Redesigning an antibody against the HSE1 VHS domain

The target was the VHS domain of HSE1, a class E vacuolar protein-sorting machinery protein from Candida glabrata. The site was a mostly helical surface, with a few hydrophobic residues among many polar and charged ones.

Target sequence: ATDGKLRSDNWQYIIGVCDLVKEDPEDASQIVMEMIEKRLGQNDANVMLRSLALVVALAENCGSRLKQQVSSKHFTGILAQLLESGDVHMTVKKEIAKVVKQLSDSFKSDPSLKTMGDLNTRIRRKWPGLL

The binder was an antibody Fv that began as: VH: QVQLQQSGPRLVRPSQTLSLTCAISGDSITSSRIAWSWIRQSPSRGLEWLGRTLYRLKWANEYAVSVKSRITVNPDTSRNQFTLQLNSVTPEDTALYYCARILYNDNTEYFDYWGQGTLVTVSS VL: QSALTQPASVSGSPGQSITISCTGTSSDGVDIDSVTWYQQHPDKAPKVLLYYVSKRPSGVSSRFSGSKSGNTASLTISGLQAEDQADYHCSSDASDDEFVFGGGTKLTVL

Predicted complex (target, then binder):
Amino acid sequence: ATDGKLRSDNWQYIIGVCDLVKEDPEDASQIVMEMIEKRLGQNDANVMLRSLALVVALAENCGSRLKQQVSSKHFTGILAQLLESGDVHMTVKKEIAKVVKQLSDSFKSDPSLKTMGDLNTRIRRKWPGLL
Amino acid sequence: QVQLQQSGPRLVRPSQTLSLTCAISGDSITSSRIAWSWIRQSPSRGLEWLGRTLYRLKWANEYAVSVKSRITVNPDTSRNQFTLQLNSVTPEDTALYYCARILYNDNTEYFDYWGQGTLVTVSS
Amino acid sequence: QSALTQPASVSGSPGQSITISCTGTSSDGVDIDSVTWYQQHPDKAPKVLLYYVSKRPSGVSSRFSGSKSGNTASLTISGLQAEDQADYHCSSDASDDEFVFGGGTKLTVL
């Protein structure tokens, strides 16, 4: 599910994860997000890019609890740490900026998900070159 | 149950460094989705947030602009504690100092546990 | 540059409702949606009453409620009781992960 660009067979894995999250939203969402956070911390550009693609797919398909964790200050704080890092590849930073904008637009109508929009505004101010 | 126990000197002379320690029990300083903060209170300025440290992928600190040039907040994982160091103090730094925990879990964000407070007087 | 402005004091009689305001400036950084209210009795640390404007933690009386309009958040205490006499502080997120407090409001119960 994290091997680069998502293909049609990878959607079976996304659907399966979403079914688990829907069945046990609190615990399964936390487990999934912890796995993503760990992979983003590995500082391997390919792993990080695939993990960002996975975040978007899960946020779009797996219900409100996962959206809340994706738009949390904890997870958006991790994204901000990656943007501040001198060790993170510029391609990953550009993808983070793209993902944040995409999710900010997607979450705009839900006030409980406003933190992603706050990060988008911060990126436009602090790192305008990533857009 | 989470408890924050403060320690440090209560009298500091001008131009010296104020140093306080906050020991954590019932939680870990590296707990995910948690930040560790210093806040002070004085009659003239009320509550002032000074800064925080937190661990996500790595340690990160944020400091209030008003003290940013003089402040350091340091975690100490081996002792499960964090410290405040405020350099070049003046009598205007006289205040009741608190350490506090804030949760960043989802959208539940407030200072839920506070230390007992340490009144620090800066006087010659 | 931003700050939260609160009235210095308010008063009310037992049984009445009172409202305490917390106004952010239009300068950048103050996020009125993040306003949190704390109650502080003498010689005690602050204790949270409301967060995100109107959400109430478990164990906090429903007599405390919150609202916002424009750049102003409000704490309303209904059915005022003698034990409500305390200092009340608002706080908010600010620019670049800073955190700001209002100046505080002393509530006197007559």

Antibody residues are marked HC for the heavy chain or LC for the light chain, and unmarked residues belong to the target. Numbering runs sequentially along each chain. All structures and effects on binding were computed, not measured.

In the starting model, HC R33 paired with E37, while HC R56 and HC L57 lay against the helix carrying H74, I78 and Q81. Acidic residues on both chains formed salt bridges with R65, K73, K114, R122 and R125. Each mutant was made from the best design so far and compared with it.

The first mutant, LC D96→G in CDR-L3, was predicted to bind on par with the starting design. The aspartate had formed a salt bridge with R125, whereas glycine, with no side chain, made no lasting contact. That bridge seemed dispensable, as solvent-exposed ion pairs often are, but the substitution offered no advantage and was not kept.

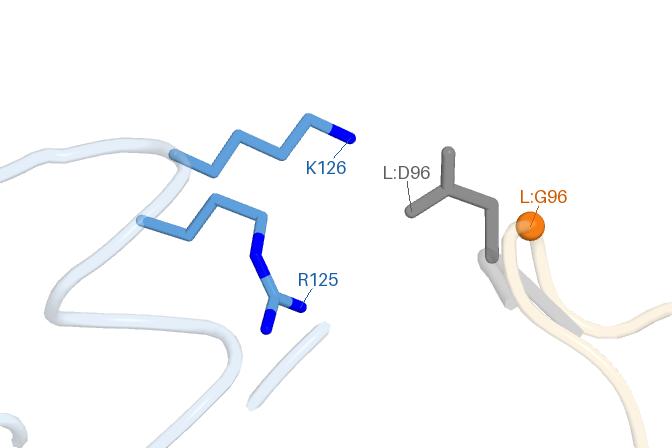
LC D96→G near R125 and K126, with the old side chain in gray, the new one in orange and target residues in blue. Here and below, any dashes link polar atoms that lie close in one sampled model; a bond that most other predictions lack is treated as absent in the text.

HC L57→K in CDR-H2 appeared to compromise predicted binding severely. Leucine had rested against G41, I78 and L82 and made a backbone hydrogen bond to Q81. With lysine, the antibody could not be placed reliably on the target. A plausible reason is the cost of burying a charge against that nonpolar patch.

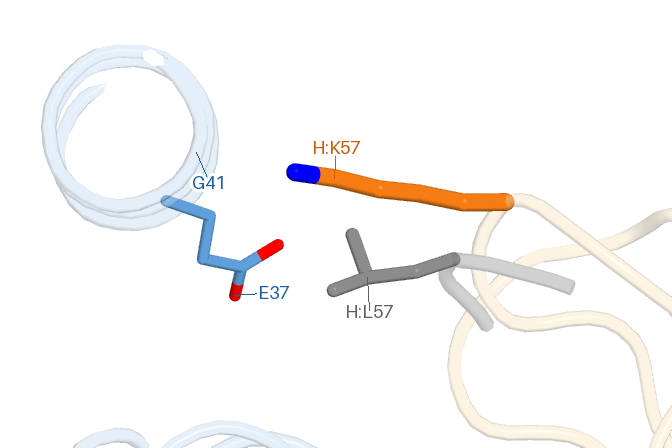
HC L57→K near E37 and G41, with the old binder overlaid on the new pose.

According to the prediction, LC D93→E in CDR-L3 made the antibody no better or worse at holding the target. The longer acid preserved the salt bridge to K73 and also lay against that lysine. Elsewhere, a few contacts formed, while the bridges from HC E109 to K73 and LC D97 to R122 disappeared. The aspartate stayed.

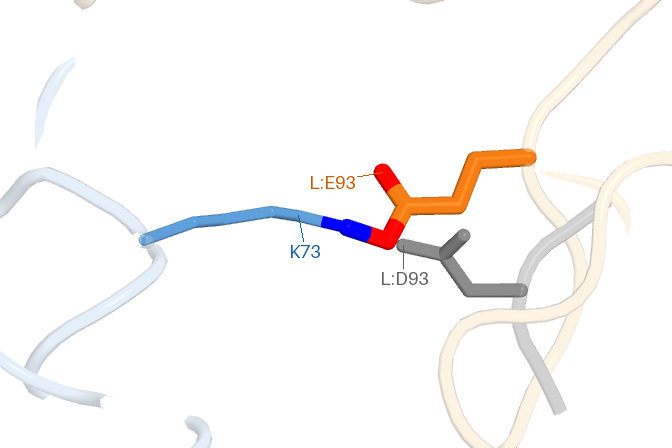
LC D93→E beside K73.

With HC K58→L in CDR-H2, the model pointed to a poorer binder than the best design so far. Both residues hydrogen-bonded to Q81 through the backbone, so the local contact did not explain the drop. The cost may have been indirect, since HC R33 lost its salt bridge to E37 and HC L57 its hydrogen bond to Q81.

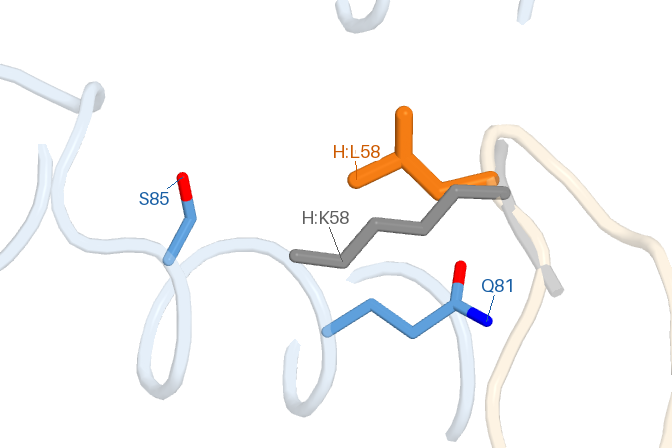
HC K58→L with Q81 and S85.

In the calculation, HC R33→L in CDR-H1 appeared to weaken binding greatly. Arginine had both paired with E37 and leaned on H74, and the leucine mutant had no trustworthy bound arrangement. Leucine cannot complement an acid, which suggested that the charge pair helped to anchor the antibody.

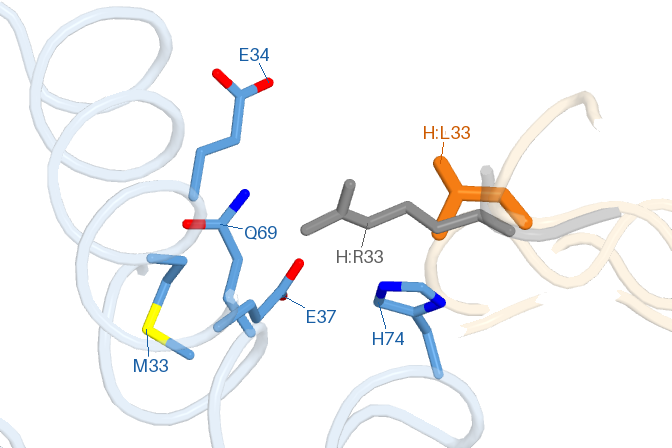
HC R33→L among M33, E34, E37, Q69 and H74.

HC D106→K in CDR-H3 left the predicted hold on the target about the same. Aspartate had formed a salt bridge with R65. Lysine found a new partner in E26 but also lay against the like-charged R65, so attraction and repulsion may have roughly balanced. The charge reversal was not carried forward.

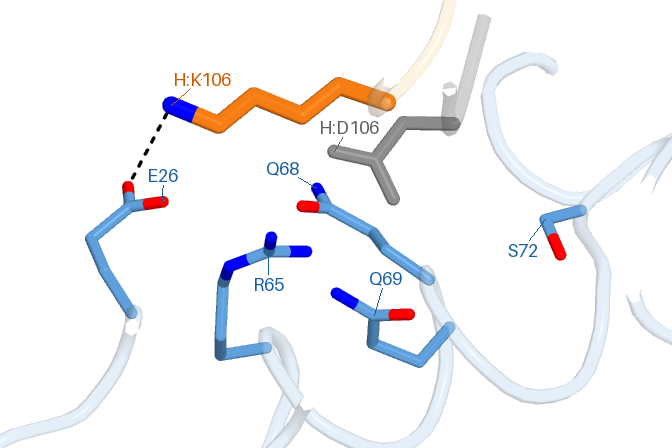
HC D106→K with E26, R65, Q68, Q69 and S72.

HC R33→P gave what was likely a poorer binder, by the prediction, than the best design so far. Proline still touched H74, and HC S32 and HC Y104 gained hydrogen bonds to that histidine, but the bridge to E37 was gone. Extra contact with H74 apparently could not replace what arginine supplied.

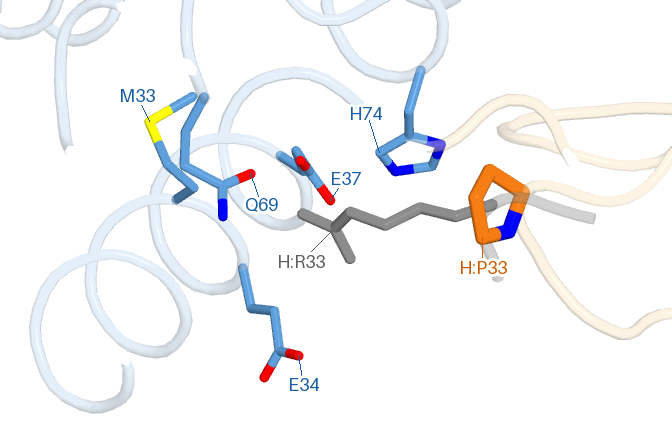
HC R33→P among M33, E34, E37, Q69 and H74.

HC D106→S appeared neutral for modelled binding. Serine replaced the salt bridge to R65 with a hydrogen bond and nestled against Q69. An acid, a base and a small polar residue had now fared alike here, suggesting that these polar surroundings could accommodate varied partners. The starting design remained the best so far.

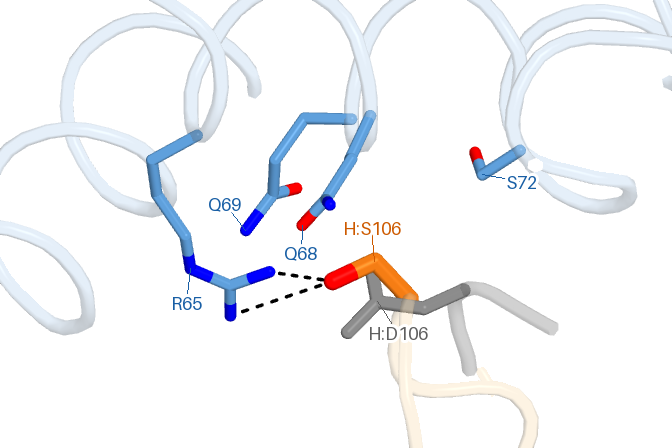
HC D106→S with R65, Q68, Q69 and S72.

According to the prediction, LC D93→S neither tightened nor loosened the antibody's hold. Serine hydrogen-bonded to K73 in place of the salt bridge, and HC N107 reached the backbone of K73. The bridges from LC D31 to K114 and LC D97 to R122 also dropped out, hinting that the light chain had charge pairs to spare. The substitution was set aside.

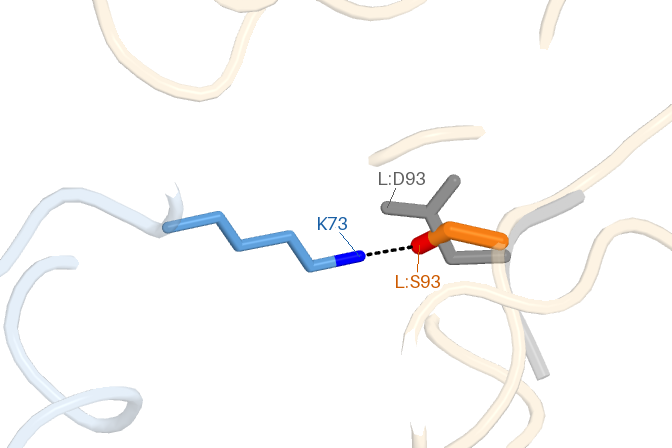
LC D93→S beside K73, with the old binder overlaid on the new pose.

HC Y104→E in CDR-H3 was predicted to give a better binder than the best design so far. Tyrosine had only grazed K73 and H74. Glutamate settled against S72 and K73 and hydrogen-bonded to the backbone of K73 and H74, although HC E109 lost its bridge to K73. Carboxylates are good partners for backbone amides, but removing the bulky ring may also have helped. This mutant became the best design so far.

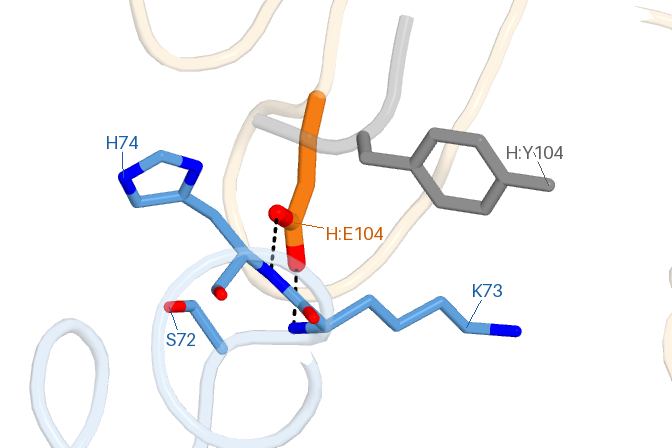
HC Y104→E with S72, K73 and H74.

On that background, LC D31→Q in CDR-L1 appeared to leave computed binding unchanged. The salt bridge to K114 gave way to a hydrogen bond and close contact with the same lysine. A neutral amide seemed to serve about as well as the acid, and it was not adopted.

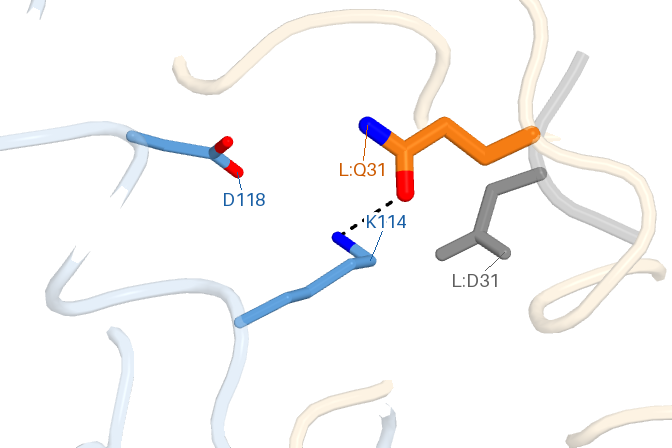
LC D31→Q near K114 and D118.

HC R33→L, now made alongside HC E104, left the antibody worse at holding the target in the prediction. Leucine maintained the contact with H74 but lacked arginine's salt bridge to E37 and hydrogen bond to Q69. As with proline, nonpolar contact alone seemed insufficient, and arginine was retained.

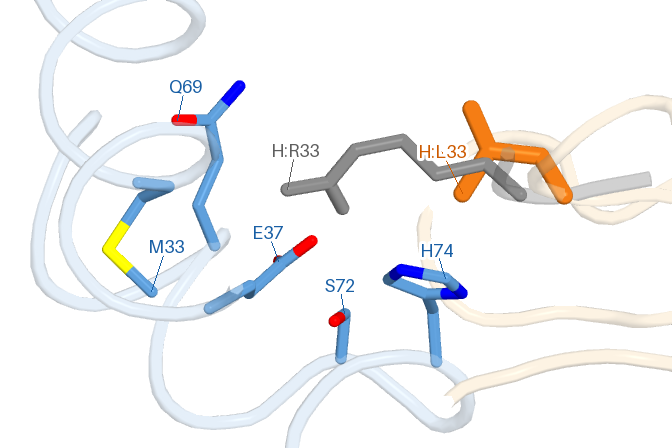
HC R33→L among M33, E37, Q69, S72 and H74.

With HC L57→Y, the antibody was expected to bind slightly better than the best design so far. Tyrosine covered G41, I78 and L82 as leucine had, and also lay along Q81. Its neighbor HC R56 shifted from K73 and H74 to hydrogen-bond with Q81 and the backbone of G77. A broad ring plausibly suited this patch by preserving the nonpolar contact and extending it a little. The substitution was carried forward.

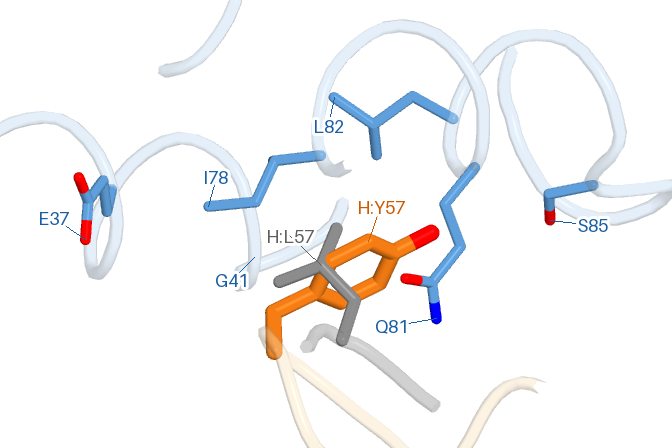
HC L57→Y with E37, G41, I78, Q81, L82 and S85.

HC E104→S appeared to boost predicted binding. Serine gave up glutamate's hydrogen bonds and merely brushed K73 and H74, so its own contacts did not explain the gain. Elsewhere, HC D106 gained a backbone-to-backbone hydrogen bond with K73, and the bridges from HC R33 to E37 and HC D106 to R65, both seen at the start, were re-established. Perhaps a small residue let the loop settle better than glutamate or tyrosine did. Serine joined HC Y57 in the best design so far.

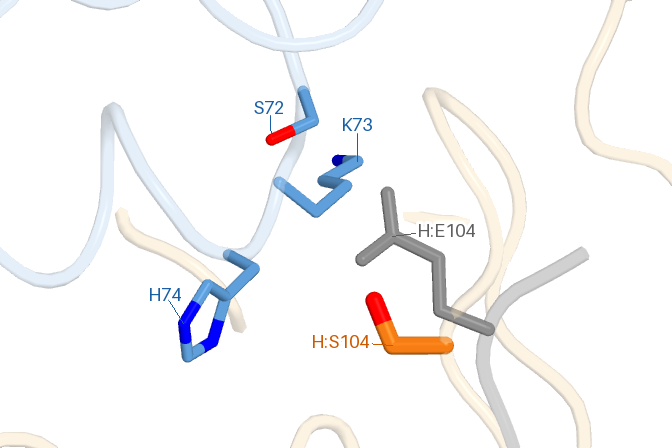
HC E104→S with S72, K73 and H74.

In the model, LC D93→Y made the antibody no better or worse at gripping the target. Tyrosine rested against K73 without the salt bridge, while LC D97 picked up a bridge to that lysine. One nearby acid could apparently stand in for another. The substitution was not kept.

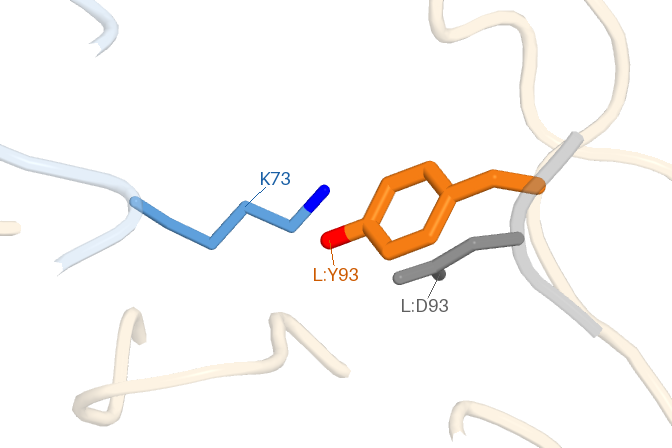
LC D93→Y beside K73.

HC S32→N in CDR-H1 was predicted to be on par with the best design so far. Serine had scarcely reached H74, whereas the longer asparagine hydrogen-bonded to it. New salt bridges also linked HC R33 to E34 and HC K58 to D87. Such polar contacts may only have repaid the cost of displacing water, and serine stayed.

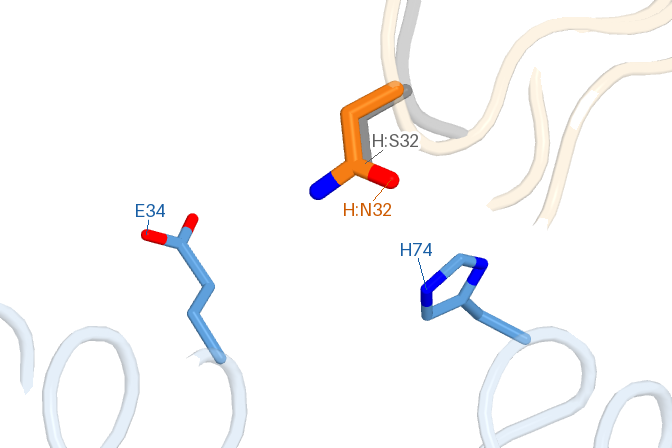
HC S32→N near E34 and H74.

The best design overall differed from the start by HC L57→Y and HC Y104→S, the latter reached by way of glutamate. It was predicted to bind far better than the starting antibody, with a confidently modelled interface.

Final sequences: VH: QVQLQQSGPRLVRPSQTLSLTCAISGDSITSSRIAWSWIRQSPSRGLEWLGRTLYRYKWANEYAVSVKSRITVNPDTSRNQFTLQLNSVTPEDTALYYCARILSNDNTEYFDYWGQGTLVTVSS VL: QSALTQPASVSGSPGQSITISCTGTSSDGVDIDSVTWYQQHPDKAPKVLLYYVSKRPSGVSSRFSGSKSGNTASLTISGLQAEDQADYHCSSDASDDEFVFGGGTKLTVL

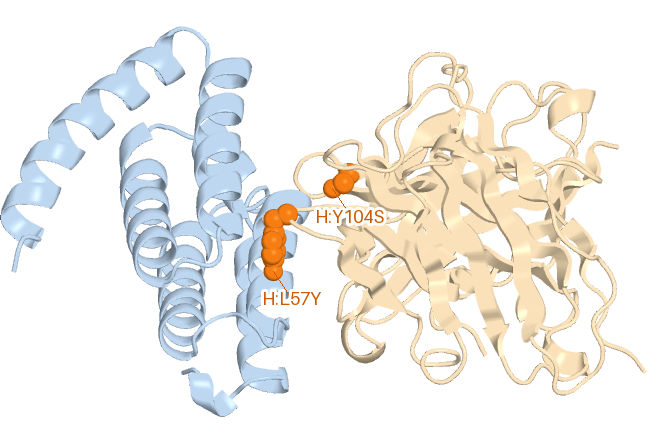
The whole final complex, with the target in pale blue, the antibody in pale orange and the changed side chains, HC Y57 and HC S104, as orange spheres.

For this target, the predictions favored an interface carried by the heavy chain. They favored arginine at HC 33, pairing with E37 and lying against H74, and a large uncharged side chain at HC 57 over G41, I78 and L82, with tyrosine slightly ahead of leucine. On either side, HC R56 and HC K58 engaged Q81, and lysine was preferred to leucine at HC 58. At HC 104, next to K73 and H74, small serine did best, followed by glutamate and then tyrosine.

The light chain's acids complemented the target's lysines and arginines, but LC 31, LC 93 and LC 96 each tolerated the replacements tried, as did HC 32 and HC 106. What the predictions argued against was a nonpolar residue at HC 33, a positive charge at HC 57, leucine at HC 58 and a bulky ring at HC 104.